Shaping a minibinder for urease subunit gamma

How does a small helical protein cover a surface where greasy side chains lie among charges and backbone groups that would otherwise bond with water? That is the problem posed by this site on urease subunit gamma from Nitrososphaerota. Every structure and binding effect described here is computed, not measured.

Target sequence: MIYIKITVKGEPDTSPFTKIHQYSTKTDEEIFINSAIMIKDRLNRNLKININEAITIYSEFIVSELRKGRPIEQIQKNAACILRPEQVMIGVPETLRTISFEVTLDDESMNLIVLNTPIQISDYILKST

Starting binder, 63 residues: SLSDEEIEERAAAFRKFAYEKLSKGVPALSLFRFLMKHIDVFSAAFNRLQEVLQEVADELARQ

Modelled complex:
Amino acid sequence: MIYIKITVKGEPDTSPFTKIHQYSTKTDEEIFINSAIMIKDRLNRNLKININEAITIYSEFIVSELRKGRPIEQIQKNAACILRPEQVMIGVPETLRTISFEVTLDDESMNLIVLNTPIQISDYILKST
Amino acid sequence: SLSDEEIEERAAAFRKFAYEKLSKGVPALSLFRFLMKHIDVFSAAFNRLQEVLQEVADELARQ
């Protein structure tokens, strides 16, 4: 069982938004993992990904690292390096300013992972002007 | 909910709008912020409109 509550805080004058994902069965979990594989294939083909695809990539990475028993601080550090600004569509870095993941695996206690500005904004802005 | 045909009709209209605005120098990020401000209105079409914005921006960058 995988339960993920995602809270995204974007640009200063925007309201945060929340998504909840629950994968109750083994089949549901496999669908989640397979969606991340498909998104990674898009990245390998040099296609840009949208907000929801980026969130899925972070979510799957975090779940995988938690299942390996990786310390929270290491997960946060490593997750902040997995997407570059050229890999995402216009506005994704600015929208994903702060992402909090409240992850519960099986009957274990909740794990909180927080990413701050995980996709660099200044390089994206300079290249698009 | 929207059918695939309704989504593509909105995408075609937005493509023309985006091409006009970006060609006149409106920042692409400004159009993205417009999409985000109205995300509930765009509903199931939002992801497709985000793709269209990226496609038009990339097309104009090649000119």

On the binder's second helix, Ala28, Leu29 and Phe32 together cover target Ile51, Ile90, Gly91 and Glu94, while Arg33 forms a salt bridge with target Glu11. On its third helix, Gln50, Glu51 and Gln54 gather around target Met89, and Phe46 meets target Ile51. Binder Asn47 hydrogen-bonds to target Asn52, and binder Gln54 to the backbone of target Ile90. Each variant modifies the current lead, which begins as this design.

1. Is the R33E, E51M, A57V variant worse at binding than the current lead? Prediction: yes, far worse. Binder Glu33 loses the salt bridge to target Glu11 and may repel it. On helix 3, Met51 only grazes target Met89 and Phe46 leaves target Ile51, although Val57 gains contact with target Ile90. No single replacement can be blamed.

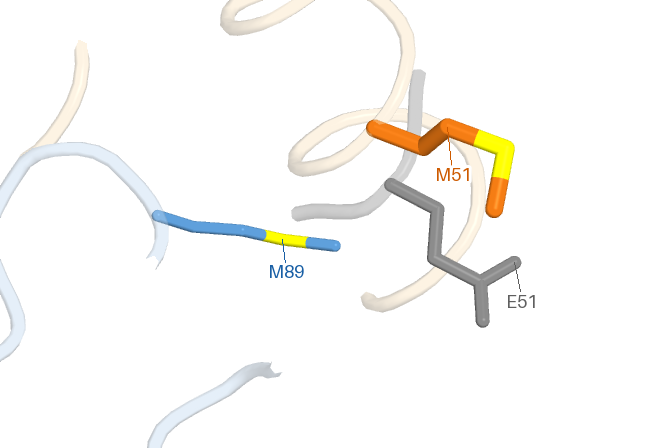
E51M beside target Met89, with the old side chain gray, the new one orange and the target blue. Throughout, dashed lines are the polar contacts of just the one model drawn; the discussion ignores those that don't recur across predictions.

2. Do R33H, F46M and Q54K reduce affinity? Prediction: yes, it seems to fall sharply. The original residues supply the bridge to target Glu11, contact with target Ile51 and a hydrogen bond to target Ile90. The variant cannot be placed reliably, so its contacts are unknown.

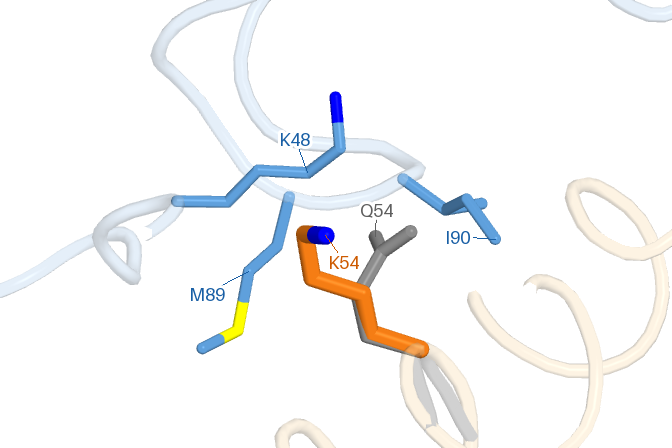
Q54K near target Lys48, Met89 and Ile90, with the variant overlaid on the earlier design's pose.

3. What's the verdict on A12K? Prediction: neutral, with binding about unchanged. Neither alanine nor lysine at this helix 1 position keeps contact with the target, which probably explains the tolerance. Ala12 stays.

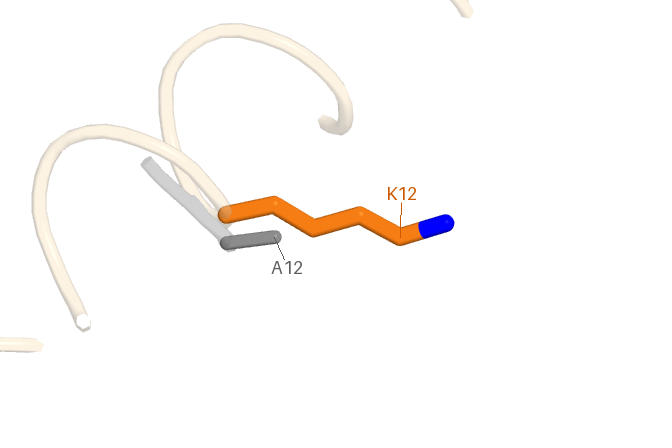
A12K, with no target residue close enough to draw.

4. Does the F32V variant bind less well than the current lead? Prediction: yes, it is worse. Valine keeps target Ile90 and Gly91 but no longer reaches Ile51. The large ring probably fills this nonpolar patch better, and new contacts from binder Met36 and Gln50 do not compensate.

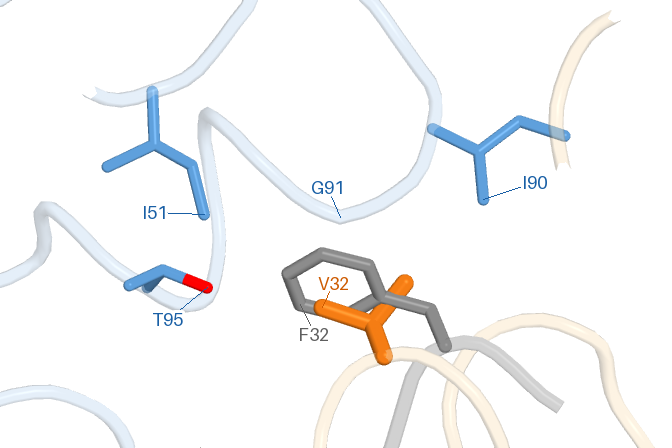
F32V among target Ile51, Ile90, Gly91 and Thr95.

5. Does L53V lower affinity? Prediction: no, it seems steady. This helix 3 position loses a faint contact with target Ile90. Binder Phe32 and Phe46 leave target Ile51, while binder Leu29 gains target Ile90 and binder Met36 gains target Phe17 and Thr95. The changes may cancel, and Leu53 stays.

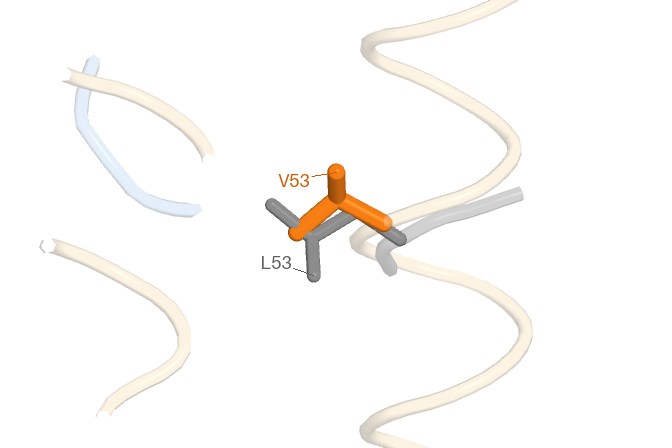
L53V, with no target residue near enough to show.

6. How do A28I, L29F and R33I fare together? Prediction: very unfavourably, with much weaker binding. These helix 2 replacements add bulk where the binder meets target Ile90 and Glu94 and remove the charge facing target Glu11. Crowding is possible, but no dependable bound arrangement emerges to show it.

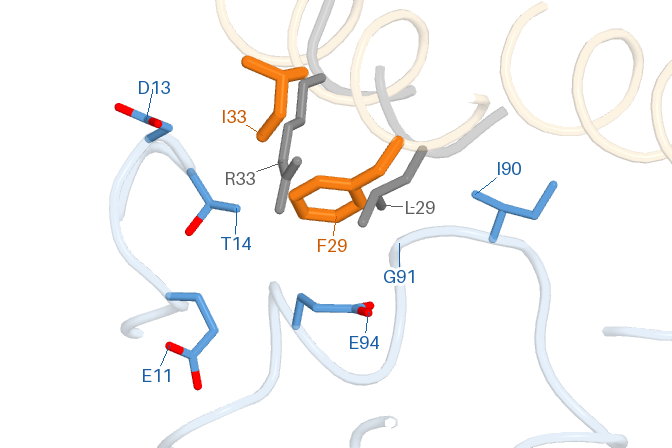
L29F and R33I with target Glu11, Asp13, Thr14, Ile90, Gly91 and Glu94.

7. Is the D58K variant a poorer binder than the current lead? Prediction: yes, poorer. Asp58 on helix 3 brushes target Lys48, whereas lysine finds no lasting partner. Placing one positive charge near another may be the cost.

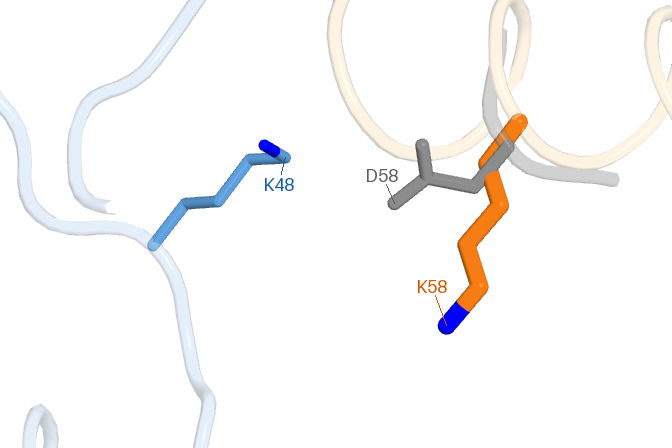
D58K near target Lys48.

8. Does Q50Y reduce affinity? Prediction: no, it seems to increase. Binder Gln50 rests against target Asn50 and Met89; tyrosine keeps Met89 and hydrogen-bonds to the backbone of target Ile90. That bond and a flat ring beside methionine may outweigh the contacts lost by binder Phe46, Asn47 and Glu51. This variant becomes the current lead.

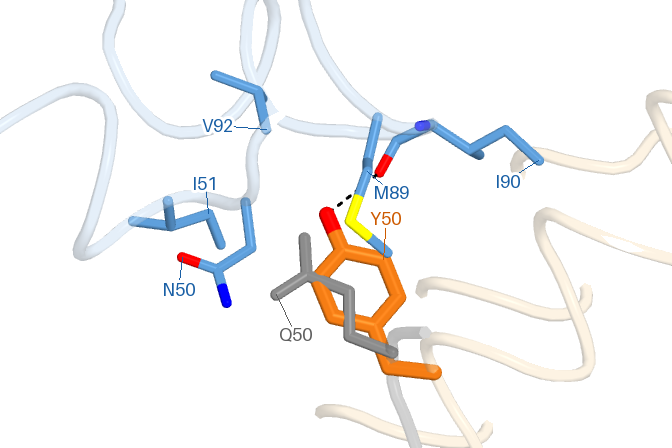
Q50Y among target Asn50, Ile51, Met89, Ile90 and Val92.

9. What's the verdict on E51M alone? Prediction: neutral, with similar binding. Both side chains merely skim target Met89. Binder Phe42 gains target Phe17 and Lys19, and binder Tyr50 gains target Ile51, without evident benefit. Glu51 stays.

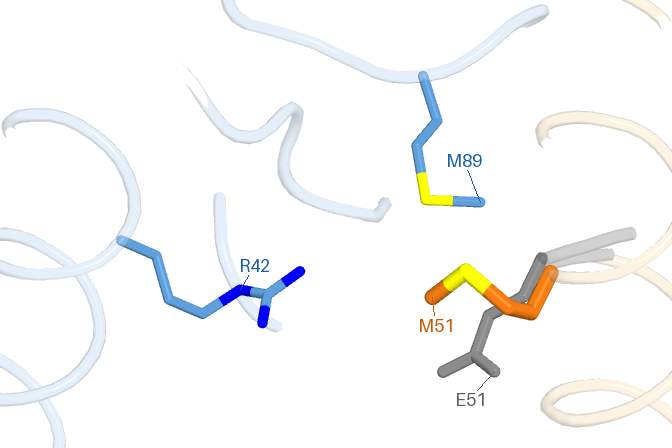
E51M near target Arg42 and Met89.

10. Is the G25Y, P27L, F32L variant worse than the current lead? Prediction: yes, far worse, and its position on the target is uncertain. Binder Gly25 and Pro27 have no regular target partners but may shape their loop, while leucine removes the ring facing target Ile51, Ile90 and Gly91. These effects cannot be separated.

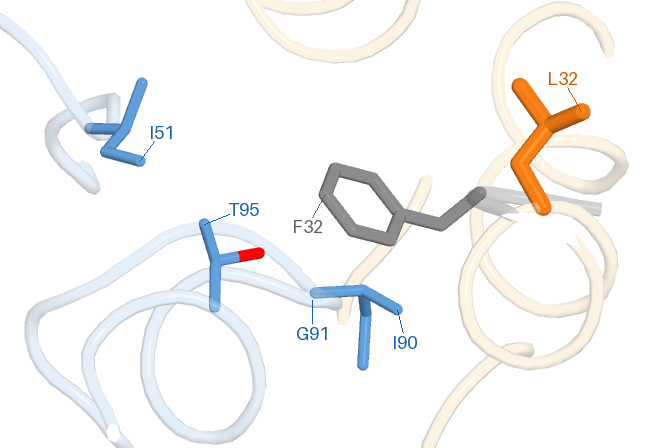
F32L with target Ile51, Ile90, Gly91 and Thr95.

11. Does M36L weaken affinity? Prediction: yes, it seems to decrease. Neither side chain at this helix 2 position holds on to the target here, so the contacts do not explain the loss.

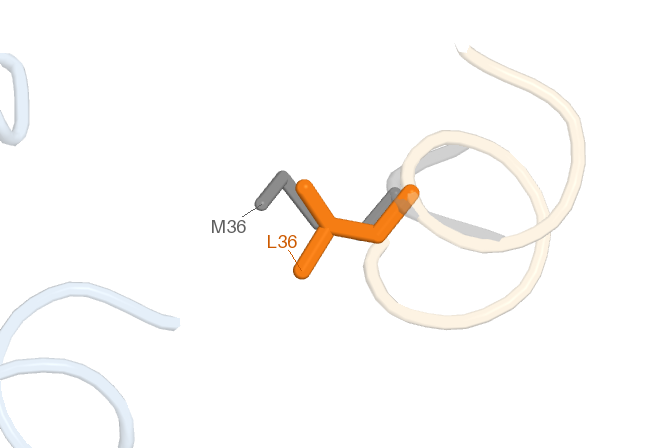
M36L, with no target residue within drawing range.

12. What's the verdict on L29Y? Prediction: unfavourable, with weaker binding. Tyrosine keeps target Glu94 and adds Gly91, Ile125 and Thr129. Binder Phe42 and Tyr50 also gain contacts, but Arg33 loses its bridge to target Glu11. The larger ring may unsettle helix 2 despite touching more surface.

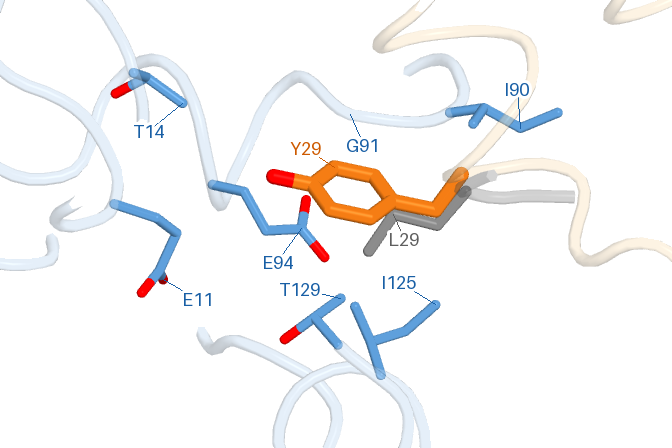
L29Y with target Glu11, Thr14, Ile90, Gly91, Glu94, Ile125 and Thr129.

13. Is the Y50H variant worse at binding than the current lead? Prediction: no, it's better. Histidine preserves the contact with target Met89 and the backbone bond to Ile90, and binder Glu51 returns to Met89. The smaller ring may leave its neighbour more room. His50 is carried forward.

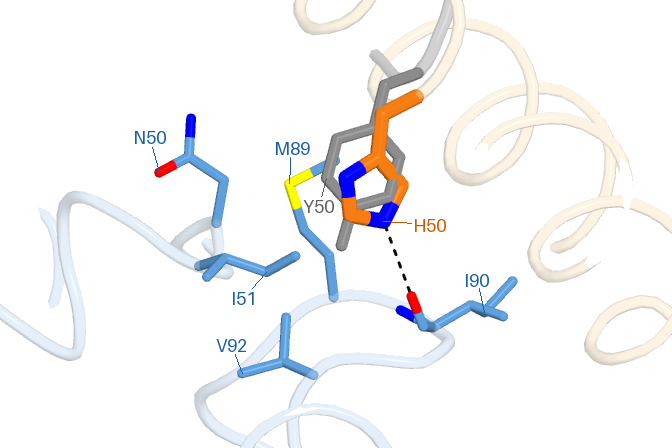
Y50H among target Asn50, Ile51, Met89, Ile90 and Val92.

14. Does H50M reduce affinity? Prediction: yes, it seems to drop steeply. Methionine still lies against target Met89, but its side chain cannot donate the hydrogen bond to Ile90, a likely part of the cost. The binder shifts, withdrawing its Glu51 from target Met89 and bringing its Val41 to target Phe17, Ile51 and Asn52.

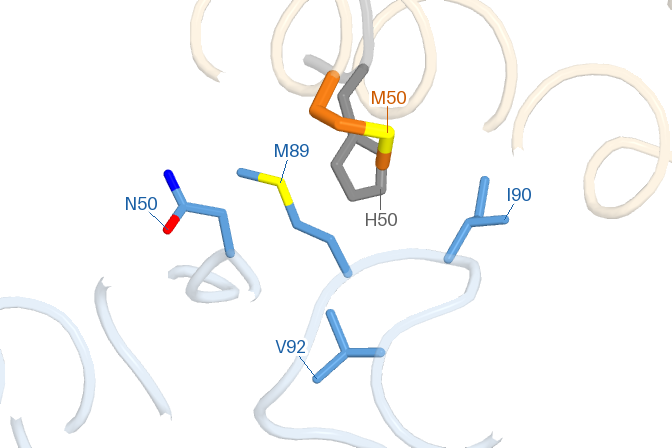
H50M near target Asn50, Met89, Ile90 and Val92.

15. How does I39V fare? Prediction: neutrally, with binding much the same. This binder loop residue has no persistent target contact in either form, so one methyl group probably matters little. Ile39 stays.

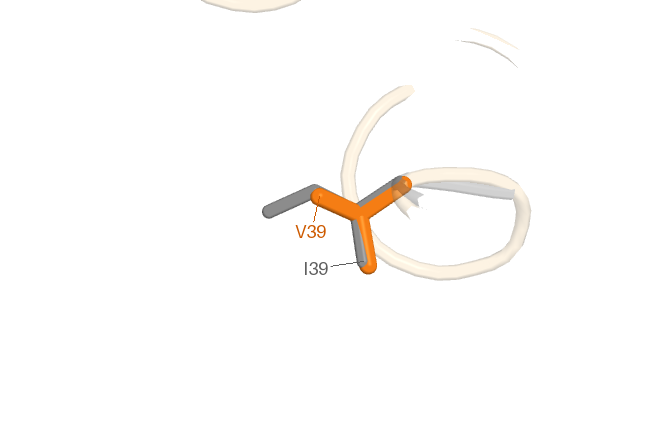
I39V, with no target residue close enough to appear.

16. Is the E20D, H50Q, A61E variant worse than the current lead? Prediction: yes, much worse. Binder positions 20 and 61 stay clear of the target. Binder Gln50 touches target Asn50 and Met89 but loses the backbone bond to Ile90 without forming another. That is a plausible cause, though not an isolated one.

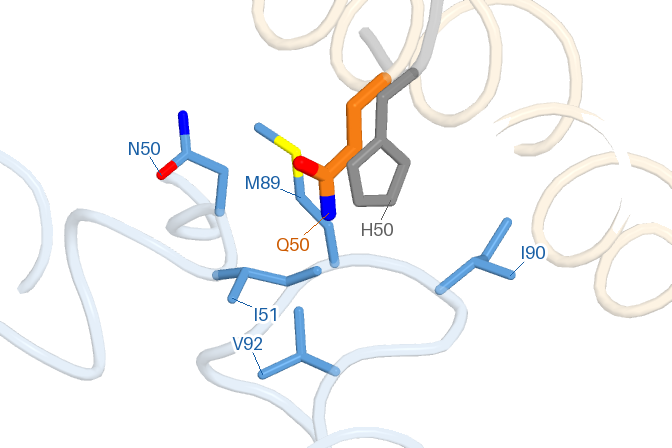
H50Q among target Asn50, Ile51, Met89, Ile90 and Val92.

17. Do S23T, R33L and E51K lower affinity? Prediction: no, it seems steady. Binder position 23 stays off the interface, Lys51 loosens the contact with target Met89, and Leu33 trades the salt bridge for contact with target Asp13 and Thr14. Binder Met36 gains target Thr14, and binder Phe42 gains target Phe17 and Lys19, perhaps compensating. The current lead stands.

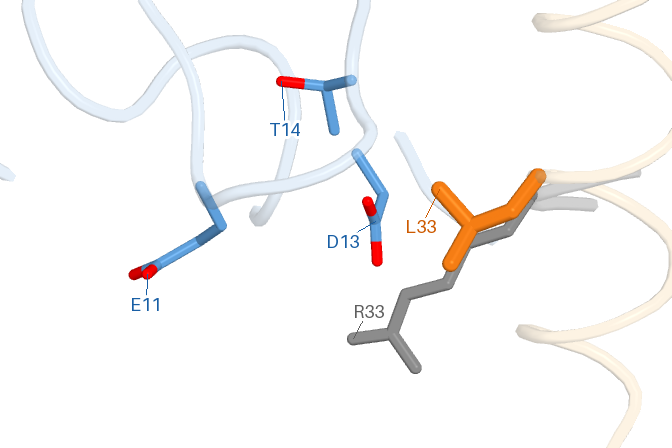
R33L near target Glu11, Asp13 and Thr14.

18. What's the verdict on D58E? Prediction: neutral, with comparable binding. Both acids lightly touch target Lys48. Set beside D58K, this suggests that charge matters more than length here. Asp58 stays.

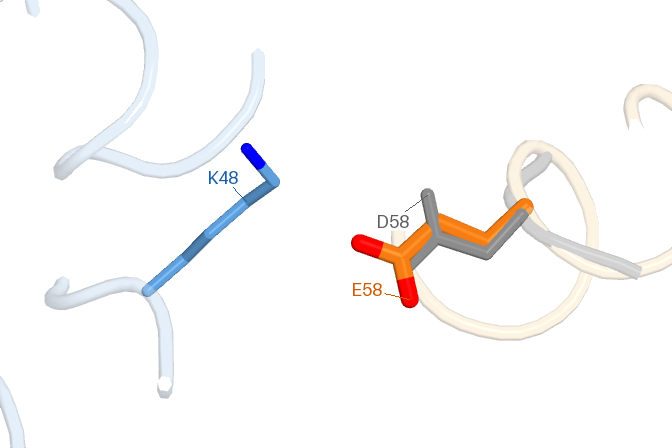
D58E near target Lys48.

19. Is the M36L, A45L, H50Q variant worse at binding than the current lead? Prediction: no, it's better. Binder Met36 only grazes target Ile51 and Thr95, whereas Leu36 settles against target Phe17. Position 45 on helix 3 remains out of contact. Binder Gln50 meets target Asn50 and Met89 and bonds to the backbone of target Ile51 instead of Ile90. The binder shifts so that its loop residue Val41 covers target Phe17 and Ile51 and bonds through its own backbone to target Asn52. Binder Phe32 and Leu53 give up target Ile51 and Ile90, respectively. Since M36L alone and H50Q in other company are predicted to do worse, the gain probably depends on the combination. All three are kept.

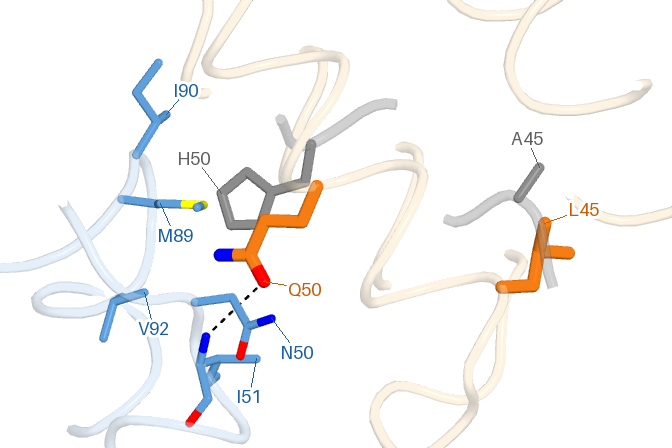
H50Q and A45L with target Asn50, Ile51, Met89, Ile90 and Val92.

Variant 19 is the best overall, with a confidently modelled interface and far better predicted binding than the start. Because position 50 returns to glutamine, it differs from the start only by M36L and A45L.

Final binder: SLSDEEIEERAAAFRKFAYEKLSKGVPALSLFRFLLKHIDVFSALFNRLQEVLQEVADELARQ

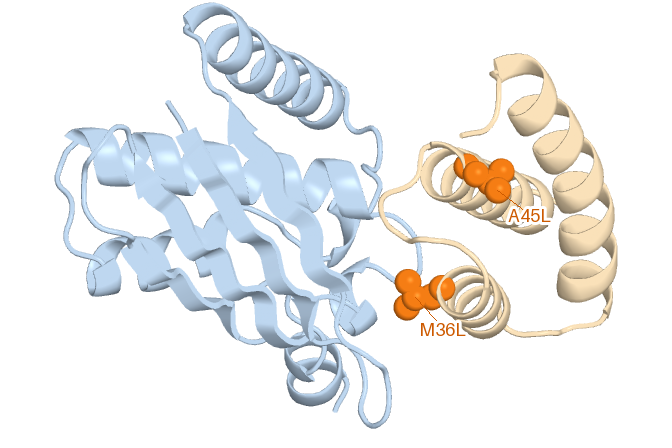
The whole final complex, with the target pale blue, the binder pale orange and side chains that differ from the start as orange spheres.

What does this target want from a binder? The predictions favour nonpolar cover over two patches. Small Ala28 and aromatic Phe32 serve the patch at target Ile90 and Gly91, while binder Leu36, Val41, Phe42 and Phe46 serve the one at target Phe17 and Ile51. Leu36 is favoured only in the design that also carries Leu45.

They also favour hydrogen bonds beside those patches, from binder Asn47 to target Asn52 and from binder positions 50 and 54 to the target backbone. Gln54 fills its role in the final design, and position 50 suits histidine or, in the shifted arrangement, glutamine. At the edges, the predictions support Leu29 against target Glu94, an acid at binder position 58 near target Lys48, and Arg33 facing target Glu11, although that salt bridge appears replaceable.

The predictions argue against valine at binder position 32, tyrosine at 29, methionine at 50 and lysine at 58. They also caution against judging a variant by added contacts alone, or assuming that a replacement behaves the same way once its neighbours change.